Researcher: The binder covers a target surface made of several helices and the loops beside them, where exposed aromatic and leucine side chains lie among arginines and glycines. The target is a PBS lyase HEAT domain protein repeat-containing protein from Desulfovibrionaceae, possibly a single domain of it, and the binder is a 77-residue minibinder.

Target sequence: MAKFRALKTRIRCLLADDGWEGNLDQITALPPAEVVGPLLSFLLSGGEMKWRAVTALGIAVSRMADEGMEDARVFMRRLLWHMNEESGNIGWGIAEAMGEIMACHARLAAEYDRMLVSYVRETGDDDNFLDHPPLRRGVYWGIGRLAQAEPARMRLAVPALVRALDDEDGEGRGLAAWALGNLAEHCTPDEISQAWARLLSLQGDASSVELFEDRRLLCTTAGALAGQALVRLDAVS

Starting binder sequence: MKKRNSDFKRDFEKLLRLYEKYLESGGSEELADELEEQIALDFAPSFPSYMFFPDYFKDPEDRKRFDFIKELIKELE

Computed backbone of the complex, before any changes:
């Protein structure tokens, strides 16, 4: 039985198509347990294919949870295993997938929101903070995406995002600024004040940022995203 | 809780046992499918780190394991 490889080829074609958004129903109508393997494998591709796979994973795992919550929890634990930095088992695209899945399913968000944020919280010894900047980028994006769906829930991320405006990685600073802007209504006045000074100094930051938003992959700068965050913080002040 | 290095070794040993069955079968298509699925679930998301940041893997045996998986992917497709 060549079921997995045939399905993987079929899903690849559906996601590679320019009409891929219209093809999502064909993918998510399949048994979720059968499609998550191919979708995980497409995270390797990077670029448009990675983000299309992230989108499809959100829907597929959300439907998995609707059919049987424990199966989705098993899948989420697999994603957590791929986040383990010390064993070299660092999963490209995993934090993005976590954020999208939780954005699609509120109960999974309630169970895993703290774990996602933990990857960018420095608490000292035995923290989950990711040392590798490209992986932190994925976490900032996942937080920002989840904040679009559940801003009140993601209030817990605000202190880490304010600190992330000082991240050594320019793309990370930009994604943190974008994510913080998505949480503007849930920042305290003190948090707004601290973020404001950092965002002002970032406005000239030319670091390139790839931002997947509204199912489009856009190229922008950390400075542009900082400017957008300033507008959003000003609107609530 | 971070995944320990022993989890990667355990997953790799499972993959090797499945590969041995595949060889014993003379290249069964069903077992080739199972191999590709296990690679996708257990290993694929880690390949960009292996491919682009090889010094990130502190245990040189893990690099050899990823080399094997890379060659296995070529053999299967």
């Amino acid at each position: 039985m060549a079921k997995f490889r045939a399905l993987k080829t079929r899903i690849r074609c559906l996601l590679a198509d320019d009409g891929w958004e219209g093809n999502l129903d064909q993918i998510t109508a399949l048994p979720p347990a059968e499609v998550v393997g191919p979708l995980l494998s497409f995270l390797l591709s990077g670029g448009e294919m990675k983000w299309r796979a992230v989108t499809a994973l959100g829907i597929a795992v959300s439907r998995m949870a609707d059919e049987g919550m424990e199966d989705a929890r098993v899948f989420m634990r697999r994603l957590l295993w791929h986040m383990n930095e010390e064993s070299g088992n660092i999963g490209w695209g995993i934090a993005e997938a976590m954020g999208e899945i939780m954005a699609c399913h509120a109960r999974l968000a309630a169970e895993y929101d703290r774990m996602l944020v933990s990857y960018v919280r420095e608490t000292g010894d035995d923290d989950n903070f990711l040392d590798h900047p490209p992986l932190r980028r994925g976490v900032y994006w996942g937080i920002g995406r989840l904040a679009q769906a559940e801003p009140a829930r993601m209030r817990l991320a605000v202190p880490a995002l304010v600190r992330a405006l000082d991240d050594e990685d320019g793309e990370g600073r930009g994604l943190a600024a974008w994510a913080l802007g998505n949480l503007a209504e849930h920042c305290t006045p003190d948090e707004i004040s601290q973020a404001w000074a950092r965002l002002l100094s970032l406005q000239g930051d030319a670091s390139s940022v790839e931002l997947f938003e509204d199912r489009r992959l856009l190229c922008t700068t950390a400075g542009a995203l900082a400017g957008q965050a300033l507008v959003r913080l000003d609107a609530v002040s | 809780m971070k995944k320990r290095n022993s989890d990667f070794k355990r997953d790799f040993e499972k993959l090797l046992r499945l590969y041995e069955k595949y060889l014993e079968s003379g290249g069964s298509e069903e077992l080739a499918d199972e191999l590709e699925e296990q690679i996708a679930l257990d290993f694929a998301p880690s390949f960009p780190s292996y491919m682009f940041f090889p010094d990130y893997f502190k245990d040189p045996e893990d690099r050899k394991r990823f080399d094997f998986i890379k060659e296995l992917i070529k053999e299967l497709e």

Modeller: All structures and outcomes here are computed, with effects inferred by comparing predicted interfaces, and none is measured. Each mutant is made from the best design so far, called the reference, and judged against it.

Researcher: In your opinion, does L41E+P48Y push the binder's affinity up or down?

Modeller: Down, by prediction. Both positions are in the binder's second helix. Its Leu41 rests against target Gly37 and Arg78, whereas glutamate keeps only a backbone hydrogen bond to target His82. Tyrosine at 48 retains the proline's contact with target Leu44 but loses Trp92. Either loss of packing could be responsible.

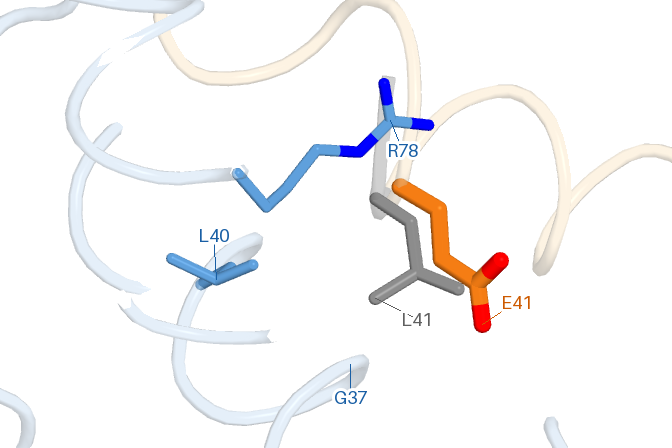
L41E beside target Gly37, Leu40 and Arg78, with the old side chain gray, the new one orange and target residues blue. Here and below, any dashes link polar atoms that lie close in one sampled model; the text follows the consensus of the predictions, so the two can differ.

Researcher: If we introduce A40Q+F53H, should we expect the binder to improve?

Modeller: No, expect a steep decline. In the reference, binder Ala40 sits against target Gly37, and Phe53, in a binder loop, meets target Trp92 and His132. The mutant cannot be placed reliably, so crowding at 40 and poorer aromatic packing at 53 are only possibilities.

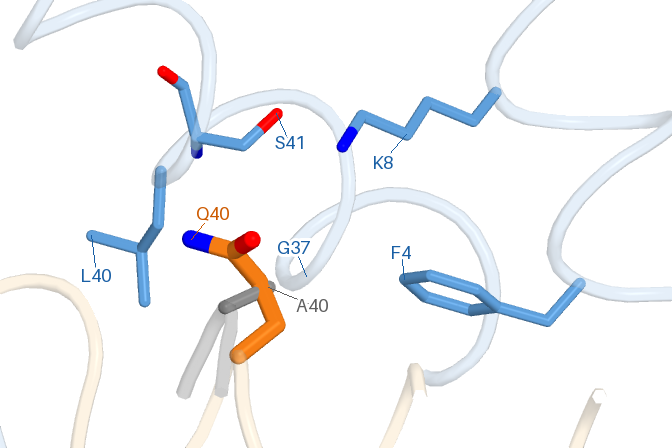
A40Q with target Phe4, Gly37 and Ser41.

Researcher: Does the D33Y mutant bind the target less well than the reference?

Modeller: Yes, far less well in the prediction, with no dependable binding arrangement. Asp33, in the binder's second helix, hydrogen-bonds to the backbone of target Lys3, Phe4 and Arg5 and forms a salt bridge with that arginine. Its small carboxylate probably caps the start of the target helix, a job poorly suited to tyrosine.

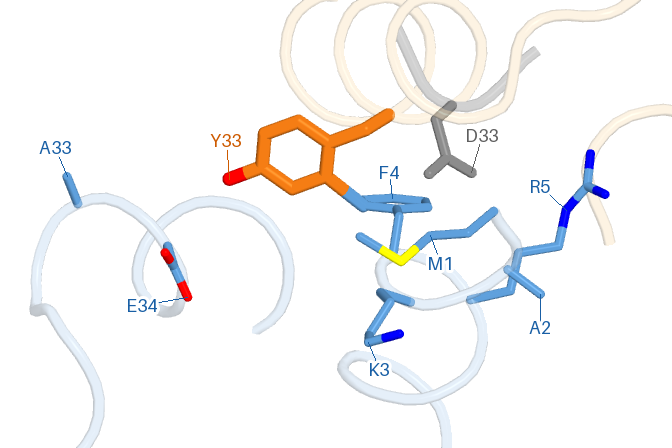
D33Y with target Ala2, Lys3, Phe4 and Arg5.

Researcher: Is E36Q+P48K likely to compromise the binder's hold on the target?

Modeller: Unlikely; the predicted hold tightens greatly, and this becomes the reference. Binder Gln36 lies against target Phe4 and Arg5 as the glutamate does, while binder Lys48 keeps target Trp92 but leaves Leu44. In the binder's loop, Phe57 gains contact with target Asn89, and Lys58 hydrogen-bonds to the backbone of target Glu86. Removing a proline may relax the second helix and reposition that loop, but neither substitution can take the credit alone.

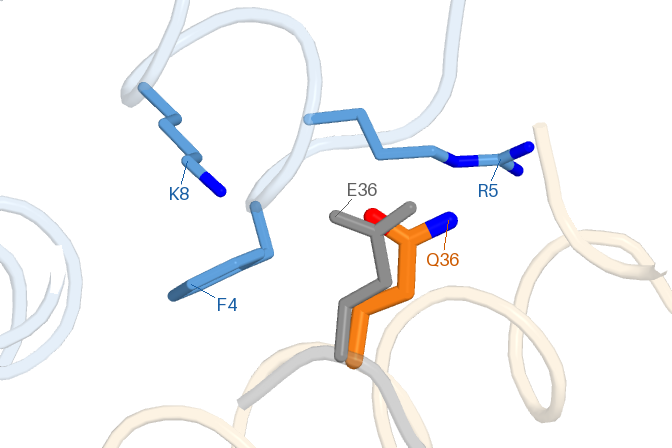
E36Q with target Phe4, Arg5 and Lys8.

Researcher: How would you describe the impact of F53I on binding?

Modeller: Strongly negative, as modelled. The binder's loop phenylalanine leans on target Trp92, while isoleucine touches target His132 instead. Binder Phe8 and Ser46 also lose their interactions with target Asn89. A broad, flat ring seems to fit beside the tryptophan in a way that a branched hydrophobic side chain does not.

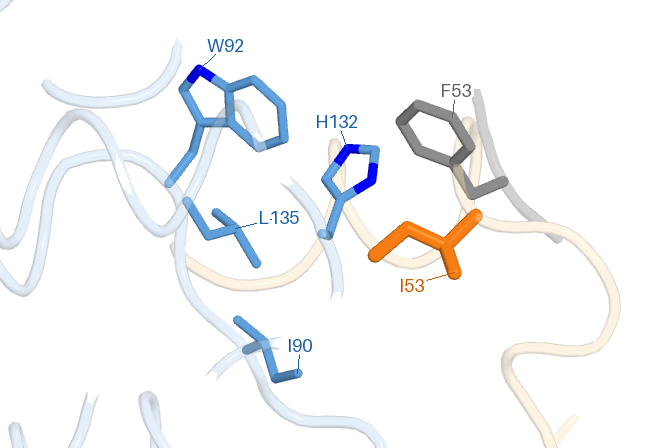
F53I with target Ile90, Trp92 and His132.

Researcher: Could you tell me whether S49F+Y56L tends to improve or spoil binding?

Modeller: It is predicted to spoil it badly. Ser49, in the binder's second helix, hydrogen-bonds to target Asn89, Trp92 and the Ile90 backbone, and binder Tyr56 covers target Gly88, Ile90 and His132. Phenylalanine has no hydroxyl for those bonds, and leucine has less reach than tyrosine. Either could matter, but the mutant's placement is too uncertain to tell.

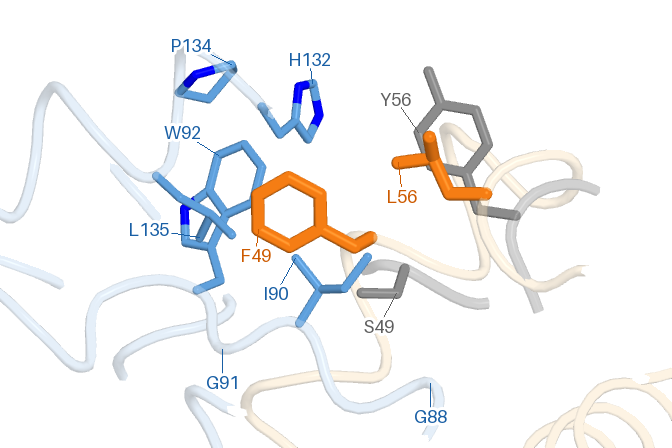
S49F+Y56L with target Gly88, Ile90, Trp92 and His132.

Researcher: Which way do you think F47Y pushes affinity?

Modeller: Down, according to the prediction. Phe47, in the binder's second helix, touches target Leu44, whereas tyrosine finds no lasting contact. Binder Lys58 also lets go of target Glu86. The added hydroxyl may be unwelcome in this nonpolar spot.

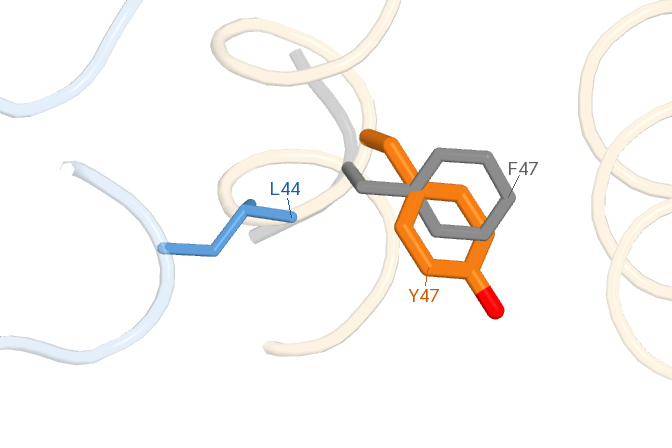
F47Y with target Leu44.

Researcher: Should we expect an improvement if we introduce L18A+K48R?

Modeller: No, expect a large decline. Arginine at 48 keeps the lysine's contact with target Trp92 and adds packing on target Leu44 and a hydrogen bond to its backbone, so the local contacts do not explain the result. Position 18, in the binder's first helix, has no consistent target contact either way. Trimming that leucine might destabilize the binder's own fold, though the two effects cannot be separated.

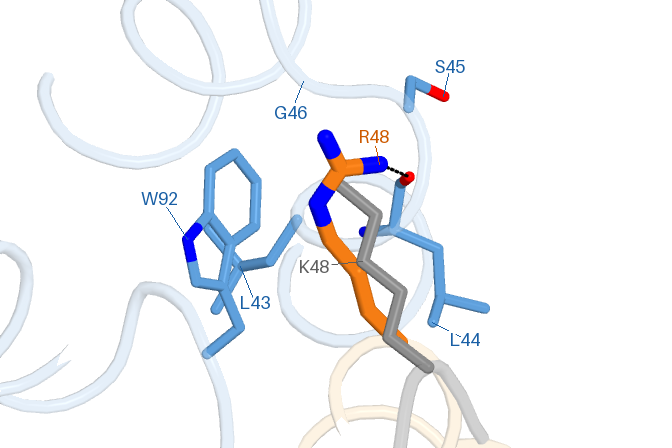
K48R with target Leu44, Gly46 and Trp92.

Researcher: Does D7W+K48M bind less well than the reference?

Modeller: Yes, less well, as computed. Tryptophan at 7, in the binder's first helix, meets target Trp81 just as aspartate does. Methionine at 48 adds target Leu44 to the Trp92 contact, but binder Phe8 loses target Asn89 and binder Lys58 loses target Glu86. The extra hydrophobic surface apparently does not repay those losses.

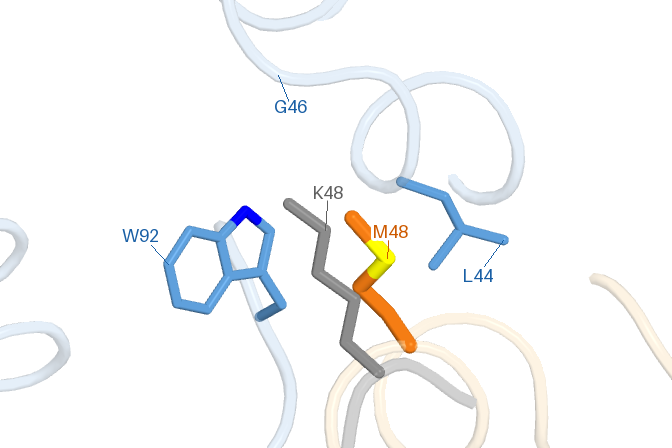
K48M with target Leu44, Gly46 and Trp92.

Researcher: Would D33S+Y56L be likely to compromise the binder's grip?

Modeller: Yes, the modelled grip weakens severely. Serine at 33 still bonds to the backbone of target Phe4, but gives up the aspartate's bonds to target Lys3 and Arg5, including the salt bridge. Leucine at loop position 56 keeps target His132 while losing Gly88 and Ile90. Two separate patches thin out together, and both may contribute.

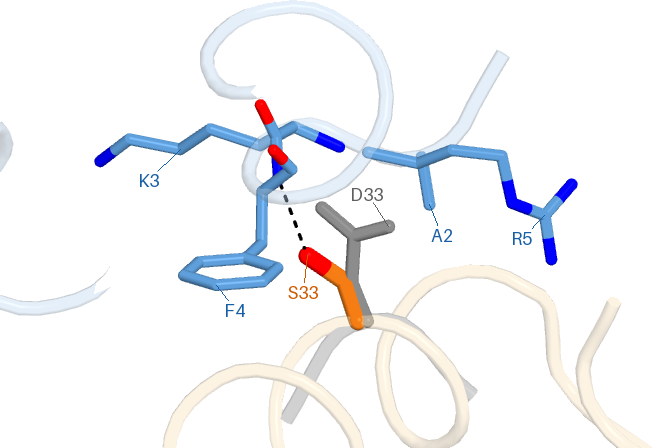
D33S with target Ala2, Lys3, Phe4 and Arg5.

Researcher: What impact on binding do you see from D7R+F52L?

Modeller: A positive one is predicted, making this the reference. Leucine at 52, late in the binder's second helix, settles against target Trp92, where phenylalanine has no stable target contact. Arginine at 7 preserves the contact with target Trp81. The new hydrophobic packing may outweigh the hydrogen bonds lost by binder Ser46 and Ser49, but the arginine could also contribute.

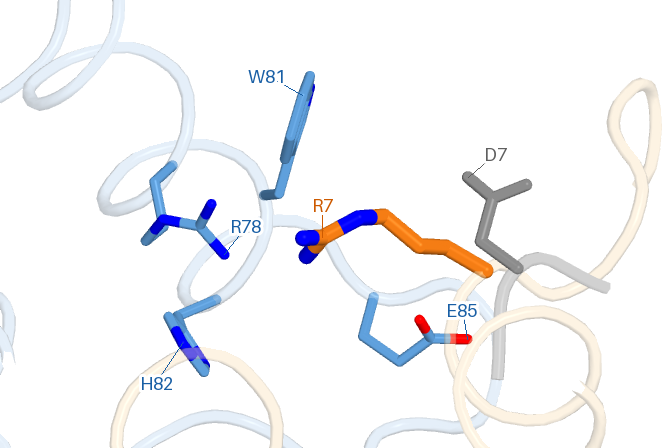
D7R with target Arg78, Trp81 and Glu85.

Researcher: I'd like to know whether the P45N substitution tends to improve or spoil binding.

Modeller: It spoils predicted binding by a wide margin. Pro45, in the binder's second helix, nestles among target His82, Gly91 and Ile94, with a backbone-to-backbone hydrogen bond to target Trp92. Asparagine still bonds to that backbone, but trades target His82 and Ile94 for Leu44 and Trp92 packing, and the binder shifts. The compact ring probably helps seat the whole interface.

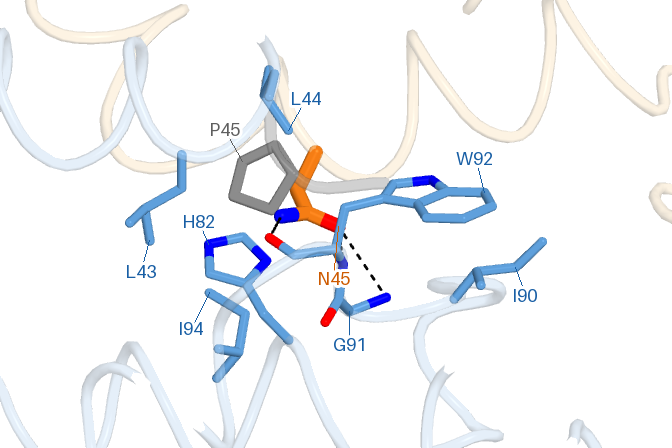
P45N with target His82, Gly91, Trp92 and Ile94.

Researcher: What is your view on K48L: does affinity go up or down?

Modeller: Down, in the model. In the current reference, binder Lys48 lies along target Leu44 and Trp92 and hydrogen-bonds to the Leu44 backbone. Leucine keeps the packing but cannot make the bond, which suggests that this site rewards a polar tip on a nonpolar stem.

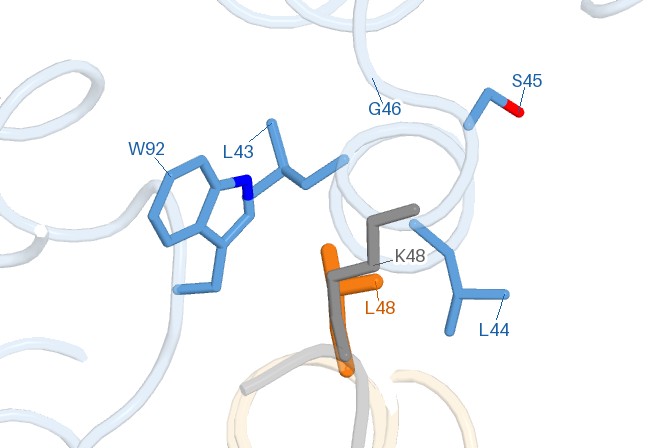
K48L with target Leu44, Ser45 and Trp92.

Researcher: With D33Y+F66Q, should we expect a better binder?

Modeller: No, expect a much poorer one, with no trustworthy placement on the target. Tyrosine removes the carboxylate that binder Asp33 offers to target Phe4 and Arg5. Glutamine replaces Phe66, which reaches target Asn89 from the binder's third helix. Since D33Y is very damaging alone in the starting design, this says little about F66Q.

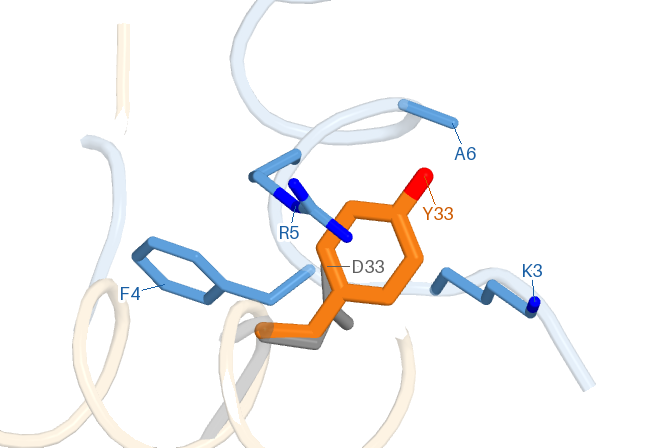
D33Y, laid onto the earlier design's pose, with target Lys3, Phe4 and Arg5.

Researcher: Does the D33L+L52R mutant bind less well than the reference?

Modeller: Yes, it is expected to bind far less well, and its position on the target is unresolved. Leucine is close to aspartate in size but cannot supply its hydrogen bonds or its salt bridge to target Arg5. Arginine at 52 also puts a charge where leucine meets target Trp92, at an unknown cost of its own.

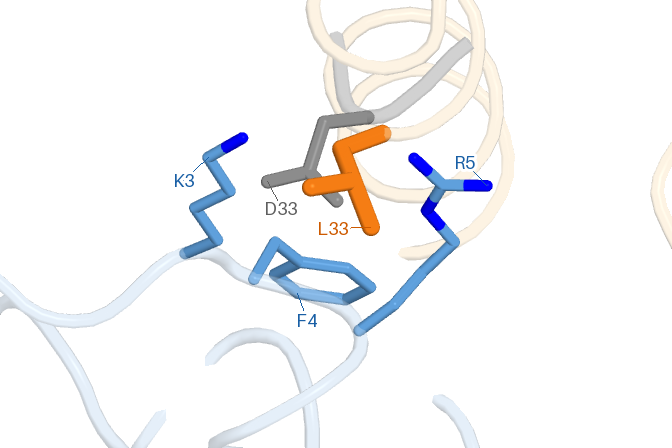
D33L, laid onto the earlier design's pose, with target Lys3, Phe4 and Arg5.

Researcher: Is D42N likely to compromise the hold on the target?

Modeller: Unlikely; the computed hold tightens, and the substitution is kept. In the binder's second helix, the Asp42 salt bridge to target Arg78 becomes a hydrogen bond from asparagine. The backbone of binder Leu41 gains a bond to the same arginine, and binder Tyr56 picks up target Pro133. The neutral amide may let the arginine sit more favorably against the binder.

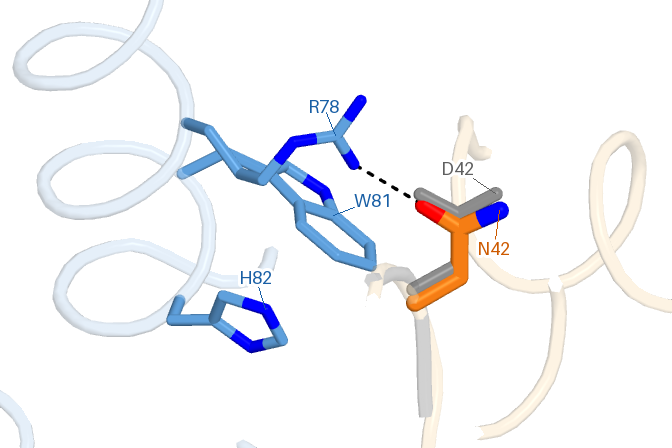
D42N with target Arg78, Trp81 and His82.

Researcher: Which design ranks best overall?

Modeller: The one carrying D7R+E36Q+D42N+P48K+F52L. It ranks far above the start, and its interface is predicted with confidence.

Final binder sequence: MKKRNSRFKRDFEKLLRLYEKYLESGGSEELADELQEQIALNFAPSFKSYMLFPDYFKDPEDRKRFDFIKELIKELE

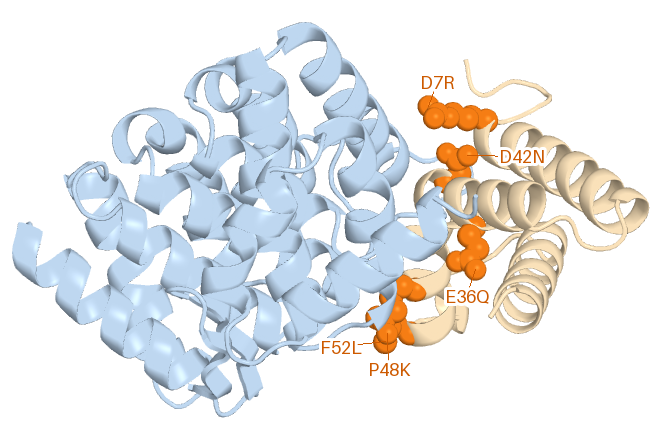
The final complex, with the target pale blue, the binder pale orange and side chains that differ from the start as orange spheres.

Researcher: What does this target want from a binder?

Modeller: The predictions favor aspartate at binder position 33, against the start of the target helix bearing Phe4 and Arg5, and proline at 45, among target His82, Gly91 and Ile94. They favor phenylalanine at 47 and 53 for target Leu44 and Trp92 respectively, lysine over leucine at 48, and asparagine over aspartate at 42, even though it faces target Arg78.

Support is less direct for binder Arg7, Gln36 and Leu52, and for keeping binder Leu18, Ala40, Leu41, Ser49 and Tyr56, because those positions change only in pairs. Their contacts, where present, suggest nonpolar packing at 40, 41 and 52, a small hydrogen-bonding side chain at 49 and an aromatic ring at 56.

The predictions argue against giving up the carboxylate at 33, the proline ring at 45 or the aromatic ring at 53, and against adding a hydroxyl at 47. They favor close packing around target Trp92 and Leu44, provided that it does not cost the hydrogen bonds to the target's exposed backbone.